# A minibinder against DsrE

The starting design is a 92-residue minibinder modelled against the sulfur reduction protein DsrE from Thermodesulfobacteriaceae.

Target sequence: MRFLILISSDNPEVVWNAFRISNLILDQGDQASVFLNGPSVAYQKIDSQRFPIRKLARDLVLKGGHLWA

Starting design: MSEFSIEADLALRIPLGFGLTIVILSDSKEELKEDVKRLIDYLKLFVEEDPDLPEEEKEEFIKDMKKIIMKALEKVLESGSGSPDIFKEILQ

In silico complex, binder last:
């Protein structure tokens, strides 16, 4: 089953939660791809210890997800 | 690396707000019904990971997501091509 997650926000919590749900989908054995649009293309700059966005993005790709910009 | 196809007979766009949209890509209404059920299960797991959120707020989150999903289904399933009634039992 295929899920596409579209992110158009630079809010760190929103981006973090989007990657969390995407990783959860992959953990359950479904297909997930993330498409970054607009302000969200800067997701690496809003990464933090509170919102570990870079780690979740790497985990997504390692689990067979796709990350598009 | 697995391949991910964006080709589908049905694309359910679920705008969650705040610049976040989930799209379900399905090849039939039967598949879409199953996919919607799985998404609801995933949203339940997702909200349960927050230990600070009261149970009432977790229930309200799921209720709000189901409303958004039903509205999205109404848009993708034109009245002439079908009705979202087959989803009511999972979106109540």
């Amino acid at each position: 089953m295929r899920f596409l997650i579209l992110i158009s926000s630079d809010n760190p919590e929103v981006v973090w939660n989007a990657f969390r749900i995407s990783n959860l989908i992959l953990d359950q054995g479904d297909q997930a791809s993330v498409f970054l649009n607009g302000p969200s293309v800067a997701y690496q700059k809003i990464d933090s210890q509170r919102f570990p966005i870079r780690k979740l993005a790497r985990d997504l790709v390692l689990k067979g997800g796709h990350l598009w910009a | 690396m697995s391949e991910f196809s964006i080709e589908a007979d049905l694309a359910l766009r679920i705008p969650l707000g705040f610049g976040l949209t989930i799209v379900i890509l399905s090849d039939s209404k039967e598949e879409l019904k199953e996919d919607v059920k799985r998404l609801i299960d995933y949203l339940k797991l997702f909200v349960e990971e927050d230990p600070d959120l009261p149970e009432e707020e977790k229930e309200e989150f799921i209720k709000d997501m189901k409303k958004i999903i039903m509205k999205a289904l109404e848009k993708v399933l034109e009245s002439g091509s079908g009705s979202p009634d087959i989803f009511k039992e999972i979106l109540q």

The binder's second strand pairs with the target's Arg2, Leu4 and Leu6. Its second helix covers target Met1, Phe3 and the helix bearing Arg20 and Leu24, while its first helix lies near target Arg2 and His66. All structures and binding effects here are computed, not measured.

Substitutions are always in the binder, and each variant is compared with the working design, initially this one.

## The second helix and neighboring strand

What happens with valine in place of Ile22 and Arg38, phenylalanine in place of Leu39 and serine in place of Tyr42? Predicted affinity decreases sharply. Tyr42 lay against target Phe3, Leu24, Ile25, Gln28 and Asp30, whereas serine only hydrogen-bonds to Gln28. Val38 also loses the salt bridge to target Asp30, so both packing and charge pairing probably suffer.

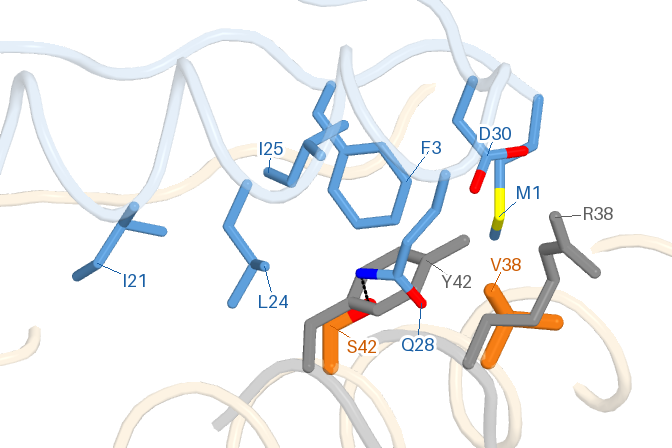
Serine in place of Tyr42 and valine in place of Arg38 near target Phe3 and Asp30, with old side chains gray, new ones orange and target residues blue. Dashes in these pictures mark polar contacts in a single prediction; the description keeps to bonds found in a majority of the models.

How about isoleucine in place of Leu20, lysine in place of Arg38 and Leu39, and arginine in place of Glu49? The variant scores far below the working design. Ile20 adds target Val14 and Lys38 keeps its salt bridge. However, Lys39 puts a charge against target Phe3, and Arg49 replaces attraction to target Arg20 with like charge. Either could be costly.

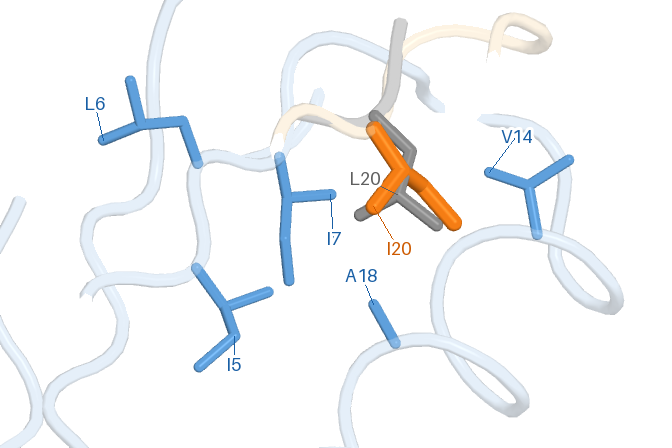
Isoleucine in place of Leu20, near target Val14 and Ala18.

What of phenylalanine in place of Leu20, isoleucine in place of Val23 and glutamate in place of Asp50? The set is computed to be unfavorable. Phe20 reaches beyond target Ala18 to Ile7, Asn17 and Ile21, and Glu50 pairs with target Arg20. But Ile23 loses target Leu6 and binder Phe4 shifts, perhaps outweighing those gains.

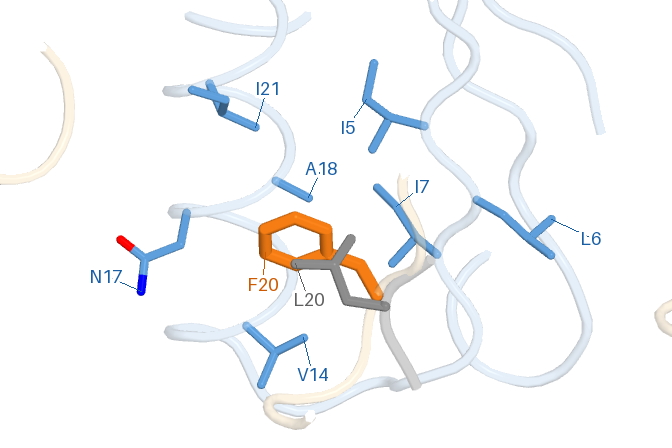
Phenylalanine in place of Leu20, near target Ile7, Asn17, Ala18 and Ile21.

What follows from glutamine in place of Ala8, isoleucine in place of Leu45 and methionine in place of Phe46? Predicted affinity falls. Ile45 still meets target Leu24, and Met46 keeps target Asn17, Arg20 and Ile21. Binder Phe4 leaves target Arg2, Phe3 and Gln31, but the cause of the decline is unclear.

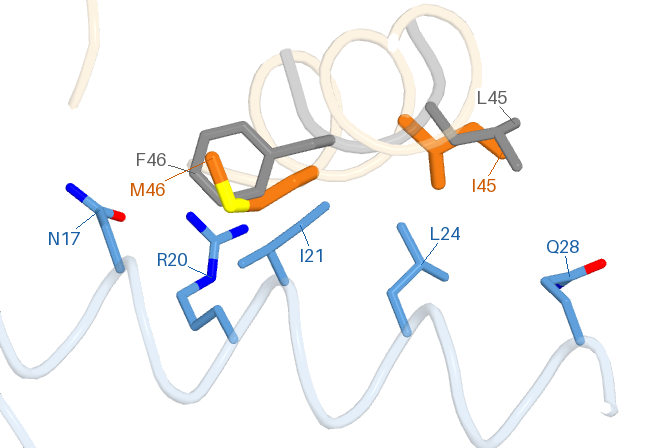
Methionine in place of Phe46 and isoleucine in place of Leu45, near target Arg20, Ile21 and Leu24.

How does the design fare with lysine in place of Glu3, aspartate in place of Glu34 and phenylalanine in place of Tyr42? The combination is predicted to be deleterious. Lacking a hydroxyl, Phe42 loses the hydrogen bond to target Asp30, and it also leaves target Leu24. The shorter Asp34 scarcely reaches target Met1, which may contribute.

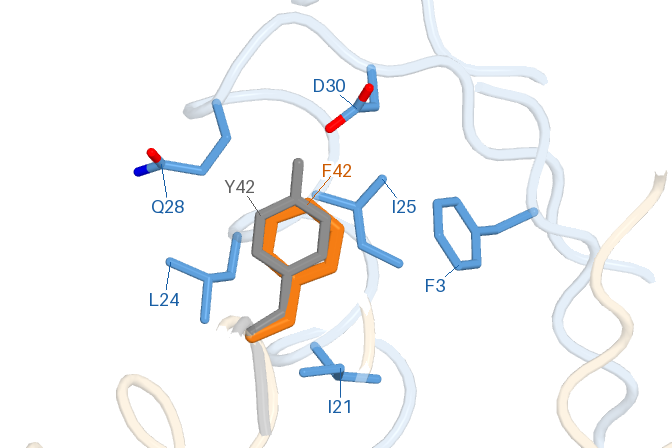
Phenylalanine in place of Tyr42, near target Phe3, Ile25 and Asp30.

What about tyrosine in place of Phe4, tryptophan in place of Phe18 and Tyr42, and leucine in place of Ile22? This variant scores below the working design. Trp42 keeps most of tyrosine's contacts, including the hydrogen bond, while Trp18 and Leu22 settle against target Val14 and Phe3. Tyr4 retains only target His66, and binder Leu39 loses target Phe3, suggesting that the added bulk disturbs the fit.

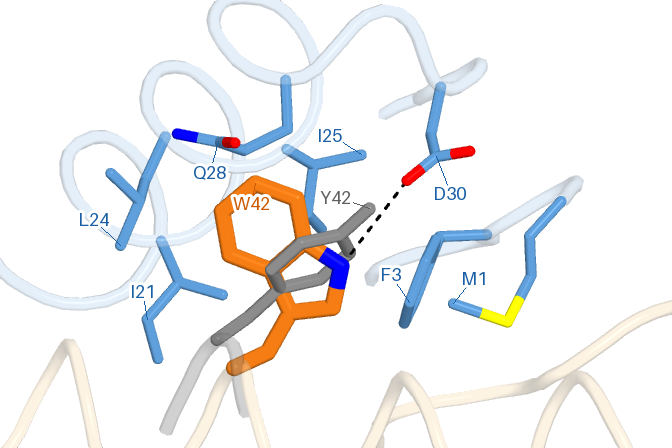
Tryptophan in place of Tyr42, near target Phe3, Leu24 and Asp30.

What comes of serine in place of Thr21, valine in place of Ile22 and arginine in place of Glu34? Predicted affinity decreases. Ser21 preserves the pairing with target Leu6, while Arg34 only grazes target Met1. Contacts explain little here, though serine generally favors strands less than threonine does.

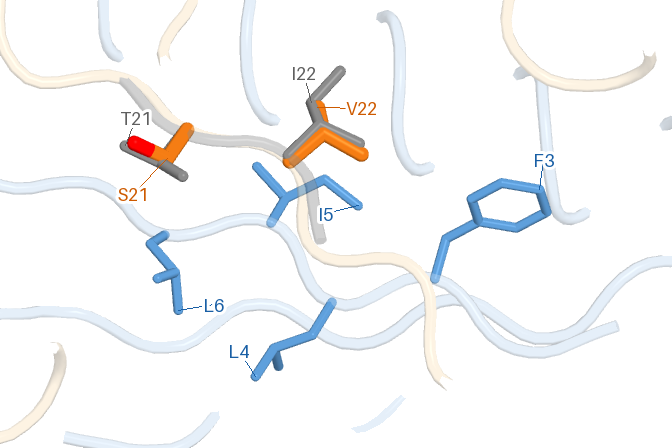
Serine in place of Thr21 and valine in place of Ile22, beside target Phe3 through Leu6.

## The first helix and the loops

What is the effect of alanine in place of Phe4, leucine in place of Ala8, and glutamate in place of Val23 and Asp35? It is computed to be strongly unfavorable. Ala4 has no lasting target contact, and binder Ser5, Glu7 and Leu25 lose their hydrogen bonds to target Arg2. Glu23 brings a charge against target Leu4 and loses Leu6, plausibly loosening the strand pairing.

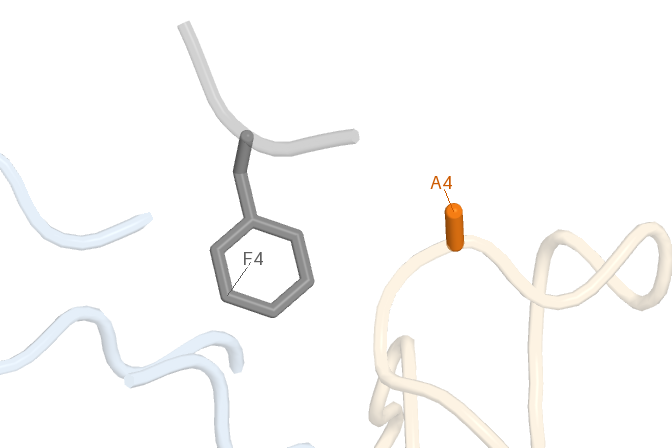
Alanine in place of Phe4, with the old binder overlaid on the new pose and no target residue near enough to draw.

How about aspartate in place of Glu3, leucine in place of Phe4, methionine in place of Glu7 and lysine in place of Arg38? The set is predicted to be deleterious. Leu4 moves to target Phe35 and Trp68, and the backbones at binder positions 5 and 7 no longer hydrogen-bond to target Arg2. Lys38 keeps its partners, so the displaced first helix seems the likelier cause.

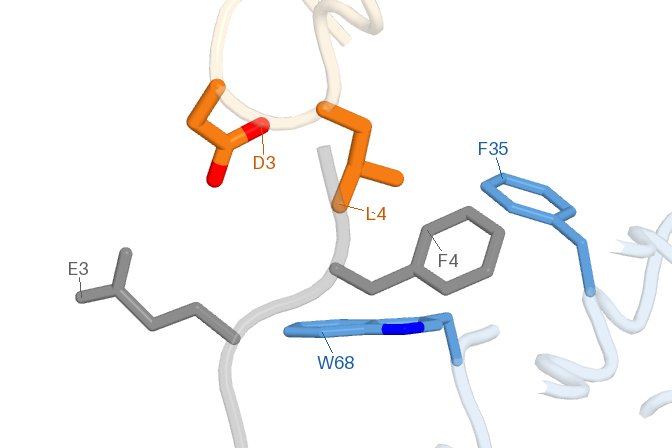
Leucine in place of Phe4 and aspartate in place of Glu3, near target Phe35 and Trp68, with the old binder overlaid on the new pose.

What happens with aspartate in place of Ser5, tyrosine in place of Glu7, asparagine in place of Gly19 and valine in place of Ile22? Predicted affinity drops steeply. Asp5 and Tyr7 let go of target Arg2. Asn19 touches target Val14 but loses the backbone bond to target Ser8, which may depend on glycine's flexibility.

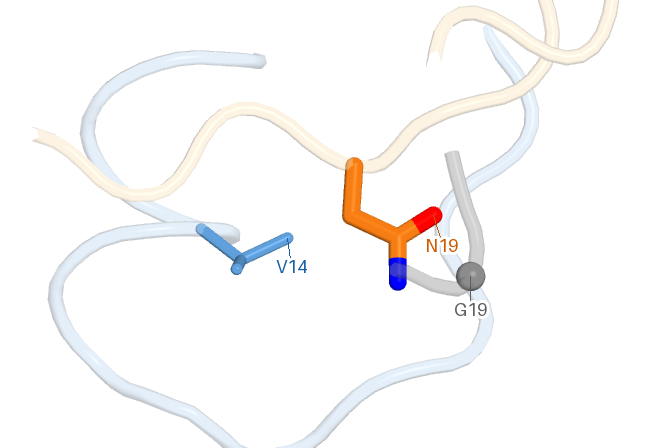
Asparagine in place of Gly19, near target Val14, with the old binder overlaid on the new pose.

And glycine in place of Phe18, Asp35 and Glu49, with phenylalanine in place of Leu20? Predicted affinity increases, and this becomes the working design. Phe18 hardly met the target, whereas Gly18 makes a backbone hydrogen bond to target Ser9. Phe20 adds target Ile5 and Ile21. Binder Glu31 picks up target Met1 as Gly35 withdraws, and the salt bridge to target Arg20 proves dispensable. Since Phe20 also appeared in an unfavorable variant, the glycines may matter more, though none is tested alone.

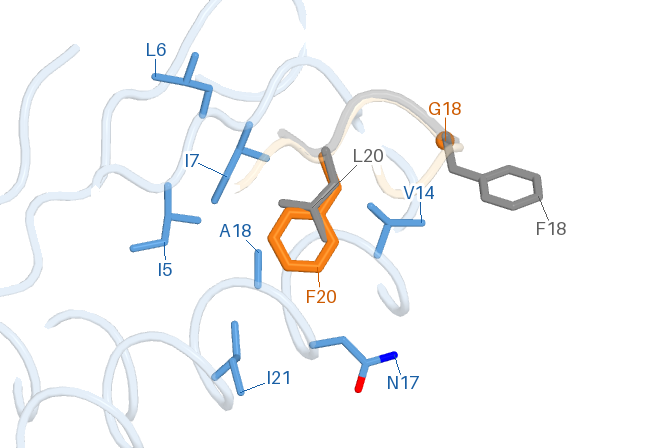
Phenylalanine in place of Leu20 and glycine in place of Phe18, near target Ile5, Ala18 and Ile21.

What of tryptophan in place of Phe4, leucine in place of Gly19, and asparagine in place of Glu31 and Leu45? The variant scores far below the working design. Trp4 finds no stable partner, and polar Asn45 barely reaches target Leu24. The loop's backbone bonds to target Ser8 and Ser9 disappear, again suggesting that position 19 suits glycine.

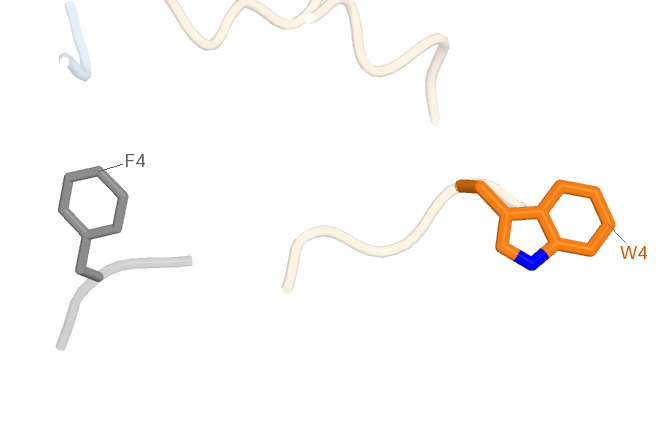
Tryptophan in place of Phe4, with the old binder overlaid on the new pose and no target residue near enough to draw.

## Position 20 and the target's nonpolar patch

What results from glutamine in place of Glu3, leucine in place of Ile6, arginine in place of Phe20 and phenylalanine in place of Leu45? The set is predicted to be strongly deleterious. Arg20 trades target Ile5, Ala18 and Ile21 for Val14, probably because a charge suits that greasy surface poorly. Binder Gly18 also loses target Ser9, and Tyr42 loses target Leu24.

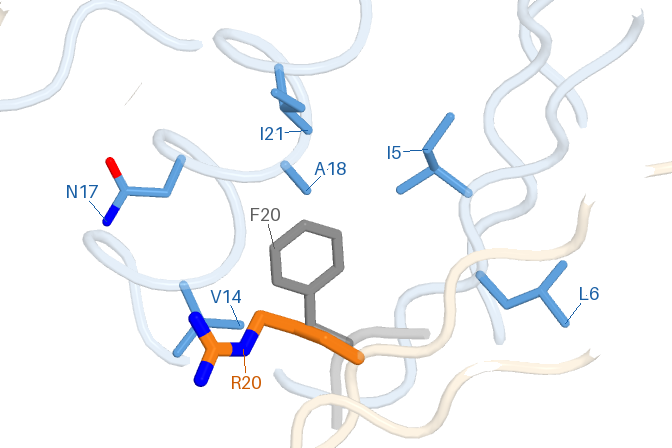
Arginine in place of Phe20, near target Ile5, Val14, Ala18 and Ile21.

How about tyrosine in place of Phe20, phenylalanine in place of Glu31 and isoleucine in place of Gly35? This is computed to be very unfavorable. The modelled complex is too uncertain to read contacts from, so crowding by the larger side chains is only a guess.

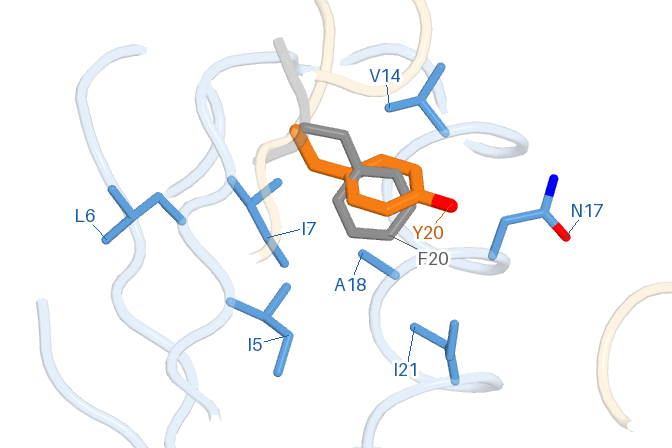
Tyrosine in place of Phe20, shown with target Ile5, Ala18 and Ile21.

What about valine in place of Ser5, tyrosine in place of Ala8 and histidine in place of Phe20? Predicted affinity declines. The more polar His20 touches target Val14 and Ala18 but leaves Ile5 and Ile21, and Val5 loses the backbone bond to target Arg2. Either change might be responsible.

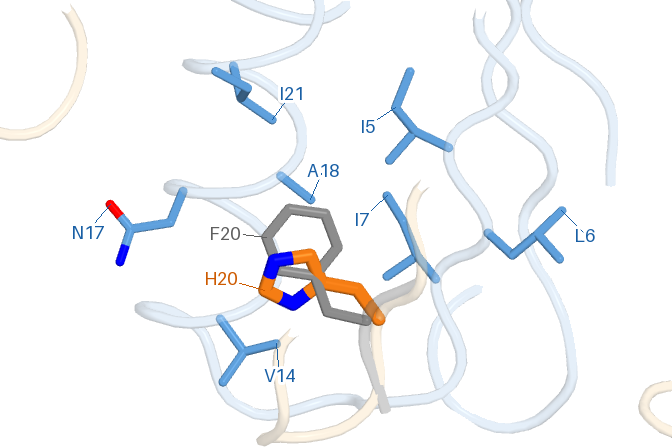
Histidine in place of Phe20, near target Val14 and Ala18.

What happens with arginine in place of Phe4, leucine in place of Phe20 and lysine in place of Arg38? The variant scores above the working design and replaces it. Lys38 keeps its salt bridge and now also packs against target Asp30. Yet Arg4 only brushes target Arg2, and Leu20 retains just target Ala18. The contacts do not explain the gain, but they show that neither ring is essential in the model.

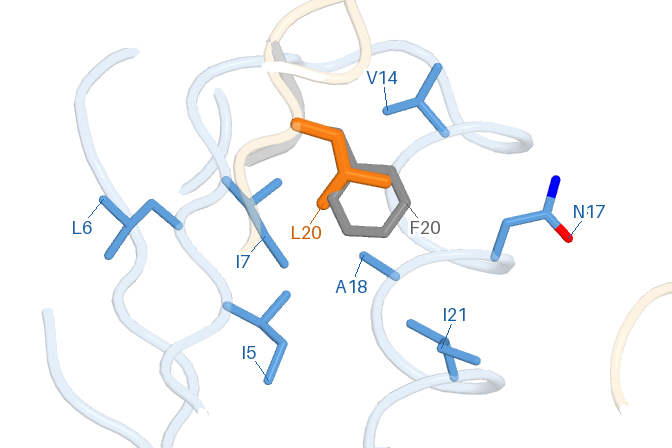
Leucine in place of Phe20, near target Ile5, Ala18 and Ile21.

## What the target asks of a binder

That variant is the best overall, scoring above the start with a confidently predicted interface. It carries arginine in place of Phe4, lysine in place of Arg38, and glycine in place of Phe18, Asp35 and Glu49.

Final design: MSERSIEADLALRIPLGGGLTIVILSDSKEELKEGVKKLIDYLKLFVEGDPDLPEEEKEEFIKDMKKIIMKALEKVLESGSGSPDIFKEILQ

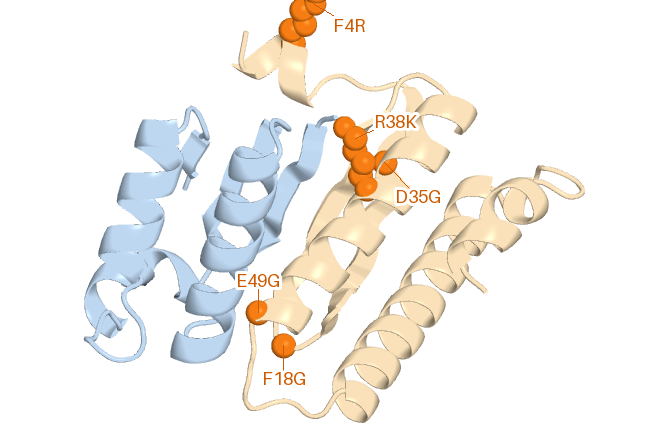
The final complex, with the target pale blue, the binder pale orange and side chains that differ from the start as orange spheres.

The predictions favor an intact strand pairing, with binder Thr21, Val23 and Leu25 opposite target Leu6, Leu4 and Arg2, and binder Asp27 salt-bridged to that arginine. Glycines at binder positions 18 and 19 appear to suit backbone bonding to target Ser9 and Ser8. Position 20 does best with nonpolar leucine or phenylalanine over target Ala18.

On the second helix, the predictions favor Tyr42, whose ring covers a largely hydrophobic patch while its hydroxyl reaches target Asp30. They also favor a positive charge at 38 for that aspartate, Leu39 against target Phe3, and Phe46 against target Asn17, Arg20 and Ile21.

Because substitutions came in groups, the warnings are inferences. The predictions disfavor charges at binder positions 20, 23 and 39, any side chain at 19, and a small residue at 42. Additional contacts alone do not reliably raise predicted affinity.